Substitutions in a minibinder against a Bacillaceae acyl-CoA thioesterase

Target, acyl-CoA thioesterase from Bacillaceae: MKGIDYIQDWESWRRGFHFYTTVEVRFSEVDPFNHLNNTIPFVYFEDARIRLFKELGFMQEWNKPDSKTIPVVADLQCNYLEQVLFDETLKIFVKIAYIGTTSIDLHYLAENSEENPVLVGRGRIVHIDKHKGAPEKWTVSMVDRMKNMQK

Starting binder: MDVDPEFLEEMEEIAYEVLELVFGEPNPEFDDIKAYFDEKEEAYTAVFENDKFSVELQYDLGGNLKIIIRRFFRI

Co-folded model of the target and the binder:
């Protein structure tokens, strides 16, 4: 595998994944050549990210219209490693790779049913004050919950 | 530097779809469009940019795709 700059040691990087969701590739998600549409991995990453936030207890606040803050995607990246076909089952892993003061880096790994990597990715989520439209520190409770998830 | 026009068209379609999907931005207008061969990455590259967003798409010589999407704050 050619070097992917956010993956320095594949084996240790892969071992850090614990939380995942499962998807089955739908017929509507493949192109006429039976390959996964290039945009669909971002849907899978989003679903995994939202479920991670739910597990952390963050969605209870962020689902409210009057929430003081929101999570904003600052960037998102997908590296396509292998073709993905209709009717494959994928595990979409997500982990918190880095906790900054007002942001986090999430890493993603998709494995097929044979546990072969087919997609990897990363993205930065920024904690935003809705009123100011500016970065806001994670609360102590949020940081503690995220650190506990990293174990 | 001479990149196949069909490559640019295909990458632009993906860029539109991804921006709408991820950032909710339908039909963005790009101010800067670049297509070139990146010597360091050994990949055909297309970059679509405006004051709010950037989409970078690369196909390396092995046929592996990479897509990077960025949002610019206060641009």
């Amino acid at each position: 595998m050619k070097g992917i700059d956010y993956i320095q040691d594949w084996e240790s990087w892969r071992r850090g994944f614990h939380f995942y969701t499962t998807v089955e590739v739908r017929f509507s998600e493949v192109d006429p050549f039976n390959h996964l549409n290039n945009t669909i991995p971002f849907v899978y990453f989003e679903d995994a990210r939202i479920r991670l936030f739910k597990e952390l207890g963050f969605m209870q606040e962020w689902n409210k219209p009057d929430s003081k803050t929101i999570p904003v995607v600052a960037d998102l990246q997908c590296n396509y490693l292998e073709q993905v076909l209709f009717d494959e089952t994928l595990k979409i892993f997500v982990k918190i790779a880095y906790i900054g003061t007002t942001s986090i880096d999430l890493h993603y790994l998709a494995e097929n049913s044979e546990e072969n990597p087919v997609l990897v990715g990363r993205g930065r989520i920024v904690h935003i004050d809705k009123h100011k439209g500016a970065p806001e520190k994670w609360t102590v409770s949020m940081v503690d919950r995220m650190k506990n998830m990293q174990k | 530097m001479d990149v196949d026009p069909e490559f640019l068209e295909e990458m632009e379609e993906i860029a539109y779809e991804v921006l709408e999907l991820v950032f909710g931005e339908p039909n963005p207008e790009f101010d800067d469009i670049k297509a070139y061969f990146d010597e360091k990455e050994e990949a055909y590259t297309a970059v679509f940019e405006n004051d709010k967003f950037s989409v970078e798409l690369q196909y390396d010589l092995g046929g592996n795709l990479k897509i990077i999407i960025r949002r610019f704050f206060r641009i």

All structures and effects on binding here are computed, not measured, and reflect how a structure prediction model judges the interface.

1. The first mutant is F23Y/I67P/I69V. Phe23, in the binder's first helix, touches target Val73. In its fourth strand, Ile67 lies against target Phe42 and Tyr80 and Ile69 against Phe42, while their backbones pair with target Cys78 and Leu76, respectively. Predicted affinity is far lower than for the starting design, and the binder cannot be placed reliably. Proline is the likeliest cause, since it lacks the amide hydrogen used in strand pairing.

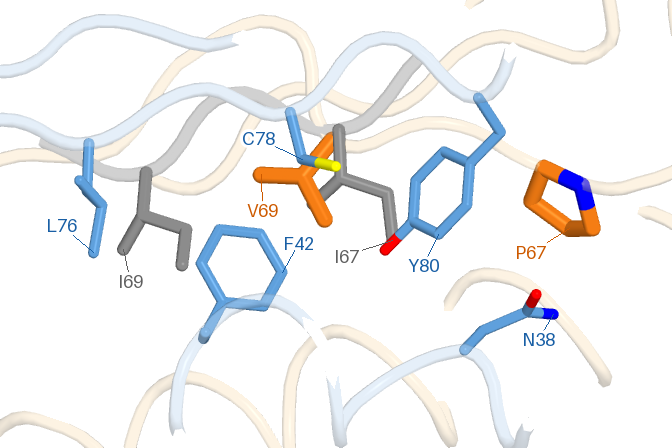
I67P and I69V laid onto the starting pose near target Phe42, Leu76, Cys78 and Tyr80, with old side chains gray, new ones orange and target residues blue. Each close-up shows one of several predicted models, with close polar atoms joined by dashes; the discussion ignores those that don't recur across predictions.

2. E17Y/F23V/K66Q changes the helix contacts with target Thr39 and Val73, along with a strand lysine resting on target Gln77 and Asn79. This is expected to reduce affinity sharply. Binder Tyr17 still meets Thr39, and Gln66 hydrogen-bonds to the lysine's former partners, but Val23 has no lasting contact. Valine may be too short to reach target Val73.

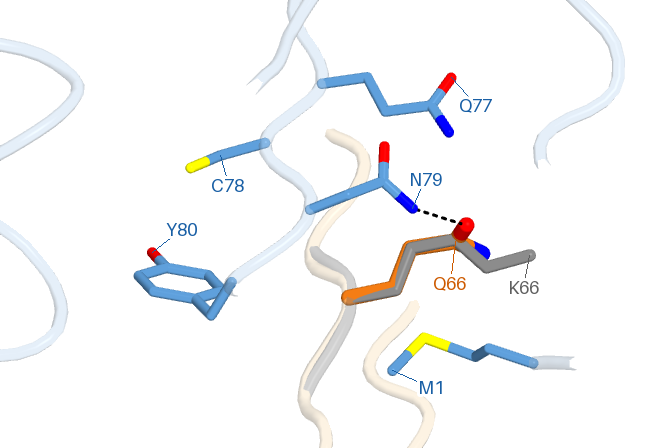
K66Q beside target Gln77, Cys78 and Asn79.

3. In V22A/K66S/R71K, binder Lys66 changes together with helix residue Val22, which touches target Phe42 and Leu76, and strand residue Arg71, which lies along target Val72 and Ala74 and hydrogen-bonds to the Val73 backbone. Predicted affinity is lower. Ala22 only grazes target Leu76, Ser66 keeps just Asn79, and Lys71 retains only backbone pairing with Ala74. Thinner packing across these sites probably accounts for the loss.

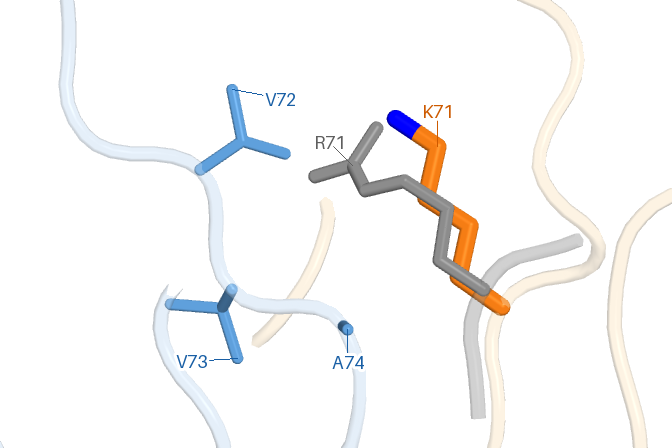
R71K with target Val72, Val73 and Ala74.

4. V18M/I67F/I68N alters binder Val18, which faces target Thr39 and Phe42 from the helix, plus Ile67 and its neighbor Ile68, which touches target Gln77. A large drop in predicted affinity follows. Met18 loses target Thr39, although Phe67 and Asn68 keep their predecessors' partners. Larger side chains on both helix and strand may crowd the space around target Phe42.

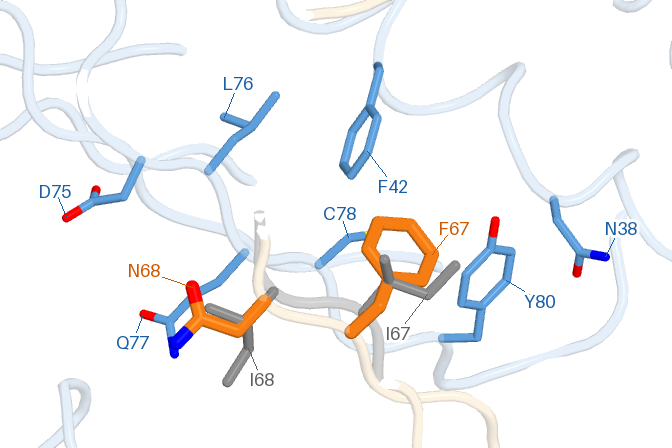
I67F and I68N among target Phe42, Gln77, Cys78 and Tyr80.

5. K66P/I67L replaces adjacent strand residues that run alongside the target from Gln77 to Tyr80. The pair is expected to reduce affinity greatly. Binder Pro66 makes only glancing contact, Leu67 loses target Tyr80, and binder Leu65 no longer pairs with that tyrosine's backbone. Proline plausibly distorts the strand, though leucine's shape may also contribute.

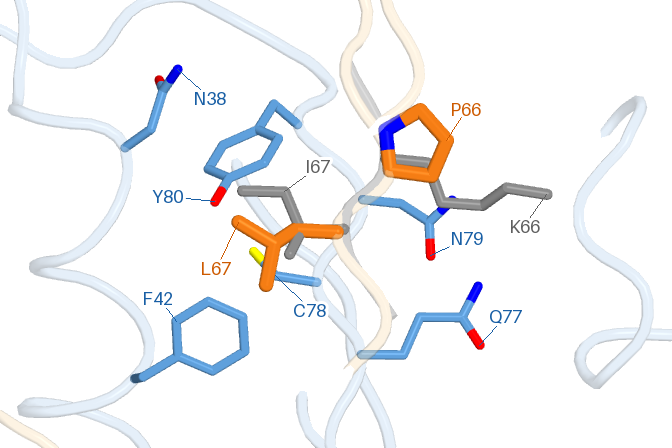
K66P and I67L near target Phe42, Cys78, Asn79 and Tyr80.

6. V18K/R71Y exchanges the helix valine over target Thr39 and Phe42 and the strand arginine beside target Val72 and Ala74. Predicted affinity is much lower. Binder Lys18 hydrogen-bonds to target Tyr80 and the Asn38 backbone, while Tyr71 leans on target Val73 and stays paired with Ala74. The new bonds may not repay the cost of partly burying a charge beside an aromatic ring.

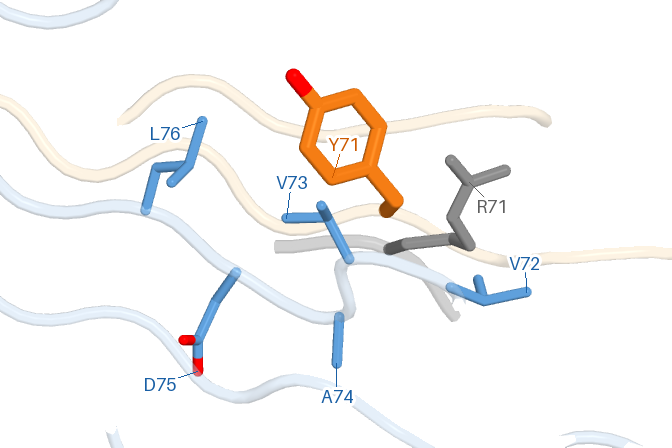
R71Y alongside the target stretch from Val72 to Leu76.

7. E17Y/L65E/I67T involves binder Glu17, on target Thr39, and the strand residues Leu65 and Ile67, which share target Tyr80 and touch Asn38 and Phe42, respectively. These substitutions are expected to reduce affinity. Tyr17 only brushes Thr39, while Glu65 hydrogen-bonds to Asn38 and Thr67 to Tyr80. Strand pairing survives, so the cost may lie in giving up nonpolar cover for the target's rings.

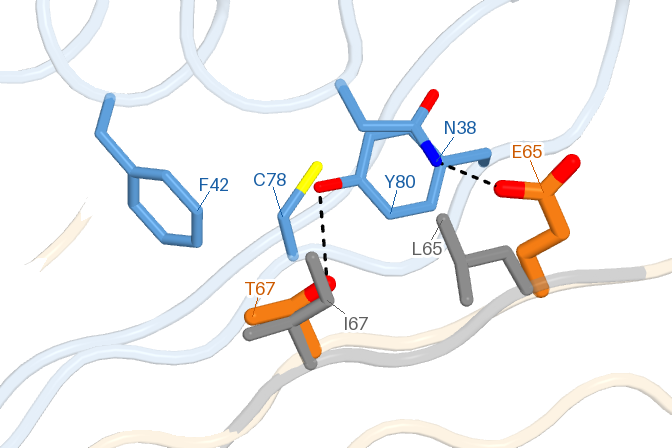
L65E and I67T with target Asn38, Phe42, Cys78 and Tyr80.

8. Next, V18F/I67R/R71M changes the binder valine and isoleucine flanking target Phe42, and the arginine by target Ala74. Predicted affinity falls steeply, and no dependable pose emerges. There are no contacts to interpret, but added bulk and charge around Phe42 are reasonable suspects.

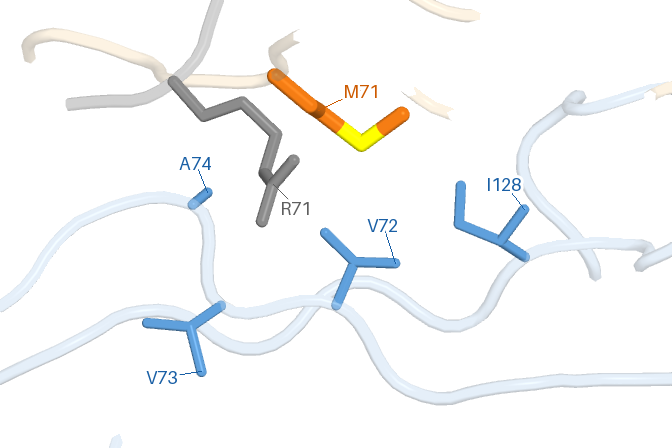
R71M near target Val72, Val73, Ala74 and Ile128.

9. F23L/K66P/R71E replaces the binder's ring on target Val73, its lysine on Gln77 and Asn79, and its arginine on Val72 and Ala74. Here too predicted affinity is far lower, with the binding mode left uncertain. A proline in the pairing strand could explain this, as in mutant 5, but its effect is not isolated.

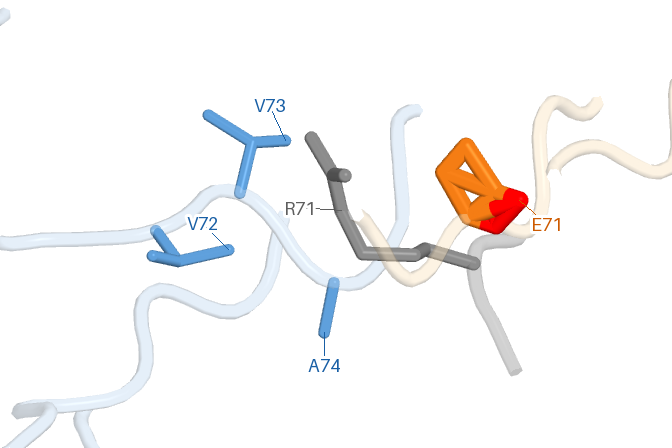
R71E beside target Val72, Val73 and Ala74.

10. V18W/L21V is confined to the binder helix, where Val18 touches target Thr39 and Phe42, and Leu21 touches target Thr39 and Val43. The mutant is expected to reduce affinity. Trp18 spreads to target Asn38 and Leu76, and Val21 trades Val43 for Phe42. Meanwhile binder Leu65 loses Asn38 and Ile67 loses Phe42, suggesting that tryptophan gains its contacts at the strand's expense.

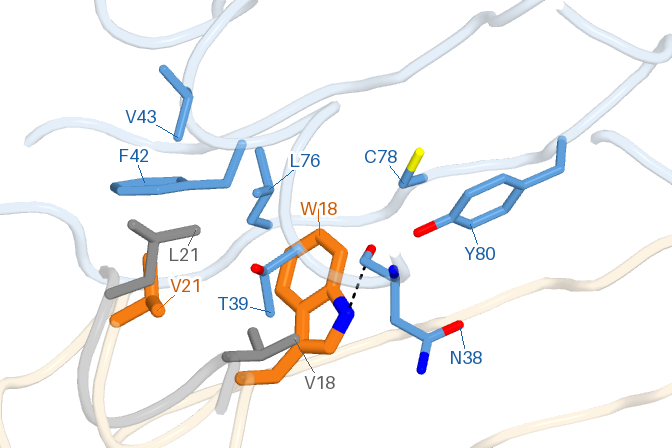
V18W and L21V among target Asn38, Thr39, Phe42, Val43 and Leu76.

11. E25V/K66E/I69V takes in a binder loop glutamate with no stable target contact, the lysine on target Gln77 and Asn79, and an isoleucine on target Phe42. Predicted affinity is essentially unchanged, and the starting design remains the best design so far. Binder Val25 stays unengaged, Glu66 hydrogen-bonds to the lysine's former partners, and Val69 loses Phe42 but still pairs with target Leu76. The target's amide side chains can both donate and accept hydrogen bonds, which may be why a charge reversal is tolerated.

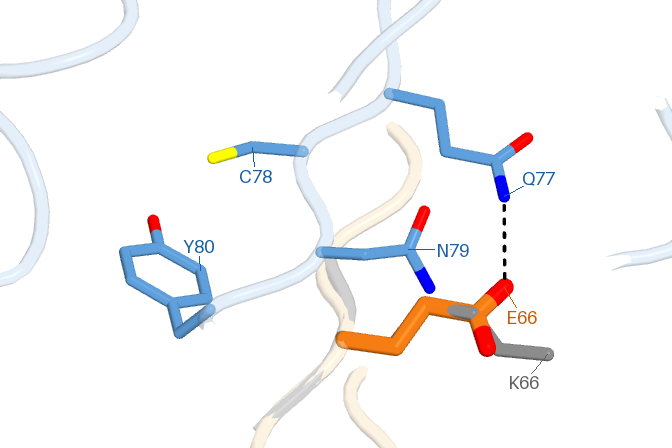
K66E facing target Gln77 and Asn79.

12. In E56K/F73D, binder Glu56 sits in the third strand without a regular target partner, while loop residue Phe73 covers target Val72, Ala74 and Val126. Affinity is expected to stay about the same, so neither substitution is kept. Neither new residue holds a contact with the target. The ring's packing appears dispensable, unless binder Lys56 compensates indirectly.

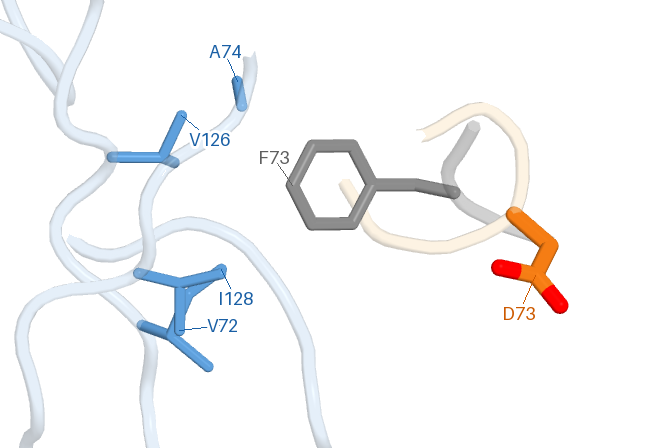
F73D near target Val72, Ala74, Val126 and Ile128.

13. Y59E/I69V changes a third-strand tyrosine that skims target Asn38, and again shortens the isoleucine that touches target Phe42 and pairs with Leu76. This is expected to enhance affinity, and the mutant becomes the best design so far. Binder Glu59 has no persistent contact, while Val69 now packs against Leu76 as well as pairing with it. Binder Lys66 loses target Gln77, and Arg71 its bond to target Val73. Since I69V was also in the neutral mutant 11, Y59E may matter, but the contacts do not clearly explain the gain.

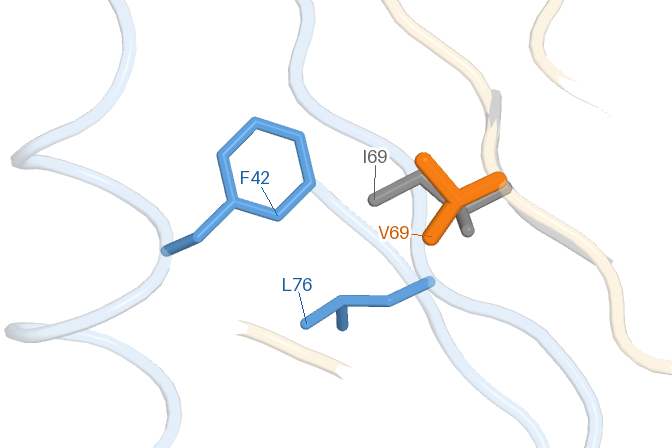
I69V with target Phe42 and Leu76.

14. With Y59E/I69V carried forward, V18A/E25V/R71N alters the helix valine on target Thr39 and Phe42, the free loop glutamate, and an arginine now held only by backbone pairing with target Ala74. Predicted affinity holds level, and the substitutions are not retained. Binder Ala18 keeps Phe42 and Asn71 keeps the pairing, though positions 17 and 18 both let go of target Thr39. A backbone bond needs no particular side chain, which probably explains the tolerance at 71.

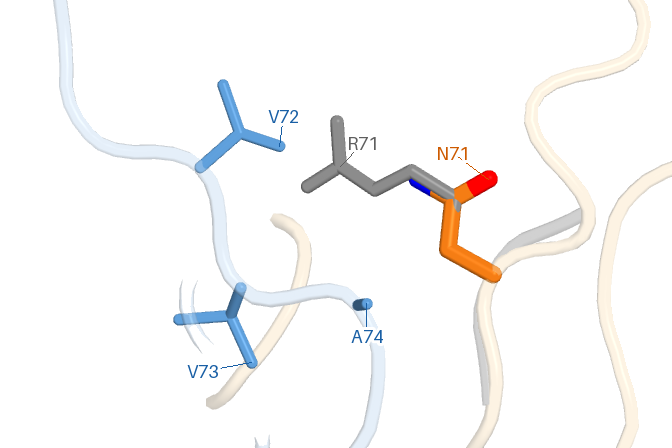
R71N alongside target Val72, Val73 and Ala74.

15. F23Y/R71E adds a hydroxyl to the binder ring on target Val73 and reverses the charge opposite target Ala74. No appreciable change in affinity is predicted, so the best design so far stands. Binder Tyr23 stays on Val73 and hydrogen-bonds to the target backbone there and at Ala74, Glu71 remains paired, and binder Val22 loses target Leu76. With F23Y and I69V tolerated together here, proline looks still more likely to be the problem in mutant 1.

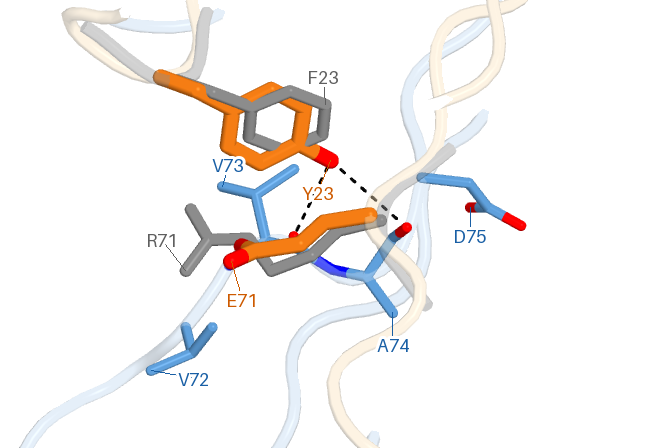
F23Y and R71E beside the target stretch from Val72 to Asp75.

16. N64E/I67L/R70G runs along the binder's fourth strand, where Asn64 lightly contacts target Tyr80 and Leu81, Ile67 meets Phe42 and Tyr80, and Arg70 rests on Asp75. Predicted affinity is much lower. Glu64 remains peripheral, Leu67 again loses Tyr80, and Gly70 hardly reaches the target. Binder Glu17 and Val18 leave target Thr39, although binder Asp60 gains a salt bridge to target Lys2. Leucine's poorer fit and glycine's flexibility could both weaken the strand's hold.

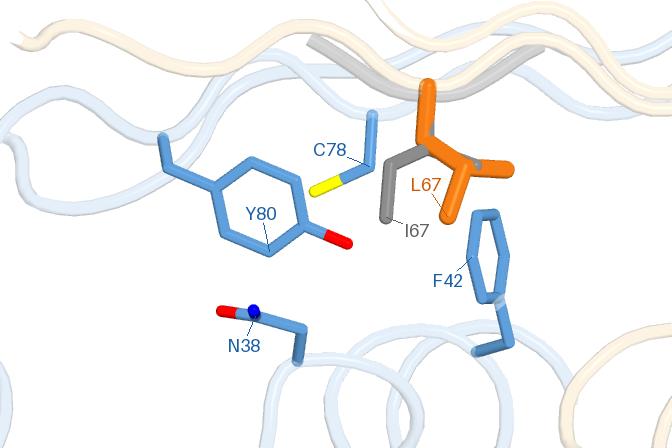
I67L among target Asn38, Phe42, Cys78 and Tyr80.

17. L21I/K66E/R71D replaces the helix leucine on target Thr39 and Val43, the lysine on target Asn79, and the arginine paired with target Ala74. Predicted affinity is higher, making this the best design so far. Binder Ile21 adds target Phe42, Glu66 hydrogen-bonds to Asn79, and Asp71 keeps the pairing. Binder Val22 also gains target Val73, and binder Arg74 takes over from Phe73 on target Val72 and Ala74. Fuller helix packing and the rearranged tail may both help, but no single substitution can be credited.

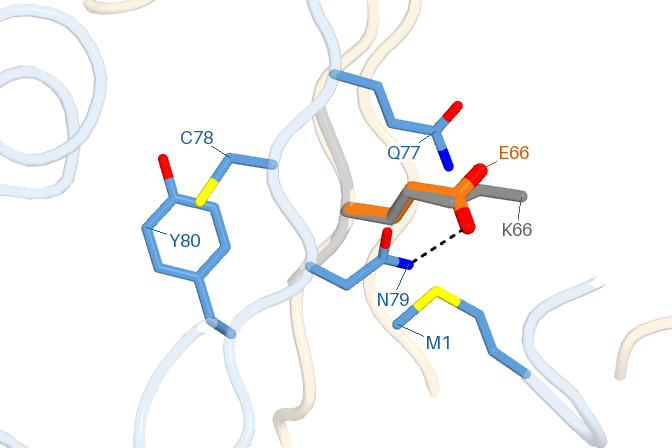
K66E with target Gln77, Cys78, Asn79 and Tyr80.

18. On that new background, V18A/D51K trims the helix valine on target Thr39 and Phe42 and reverses the charge of a binder loop aspartate with no settled target contact. The combination is expected to reduce affinity severely, and no reliable complex is obtained. Because V18A was tolerated in mutant 14, the cause could be D51K or a greater need for valine in this background.

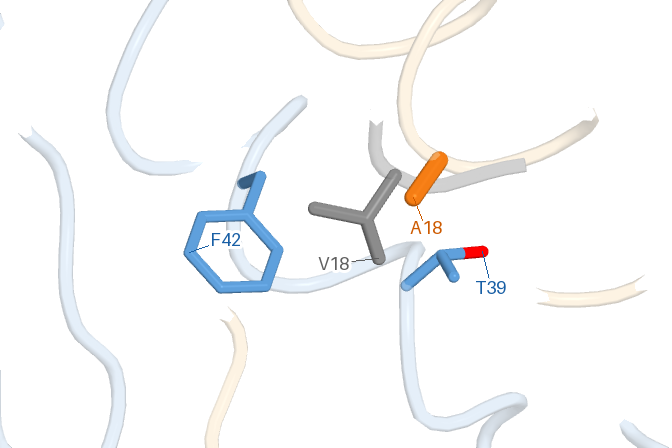
V18A near target Thr39 and Phe42.

The best design overall is mutant 17, which carries L21I/Y59E/K66E/I69V/R71D and has a confidently modelled interface and higher predicted affinity than the start.

Final binder: MDVDPEFLEEMEEIAYEVLEIVFGEPNPEFDDIKAYFDEKEEAYTAVFENDKFSVELQEDLGGNLEIIVRDFFRI

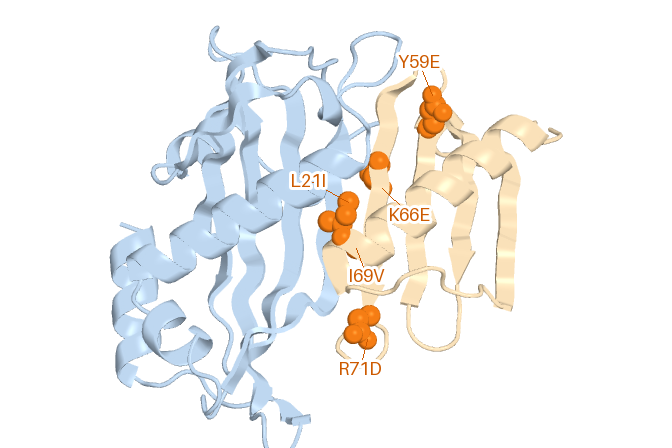
The whole final complex, with the target pale blue, the binder pale orange and side chains that differ from the start as orange spheres.

The predictions favor a binder that lays a strand along the target's, pairing binder positions 65, 67, 69 and 71 with the backbones of target Tyr80, Cys78, Leu76 and Ala74. Leucine at 65, isoleucine at 67 and valine at 69 supply the nonpolar packing. Binder Ile67 looks the least negotiable: every mutant replacing it has lower predicted affinity, though none changes it alone. Glutamate at 66 suits target Asn79, while position 71 accepts aspartate, asparagine or glutamate in the improved background.

On the binder helix, the predictions favor medium-sized aliphatic residues, Val18, Ile21 and Val22, over target Thr39, Phe42, Val43 and Leu76, with an aromatic ring at 23 to reach target Val73. They argue against proline or glycine in the pairing strand, bulky or charged residues at 18 and 67, and trading nonpolar packing around target Phe42 and Tyr80 for extra hydrogen bonds.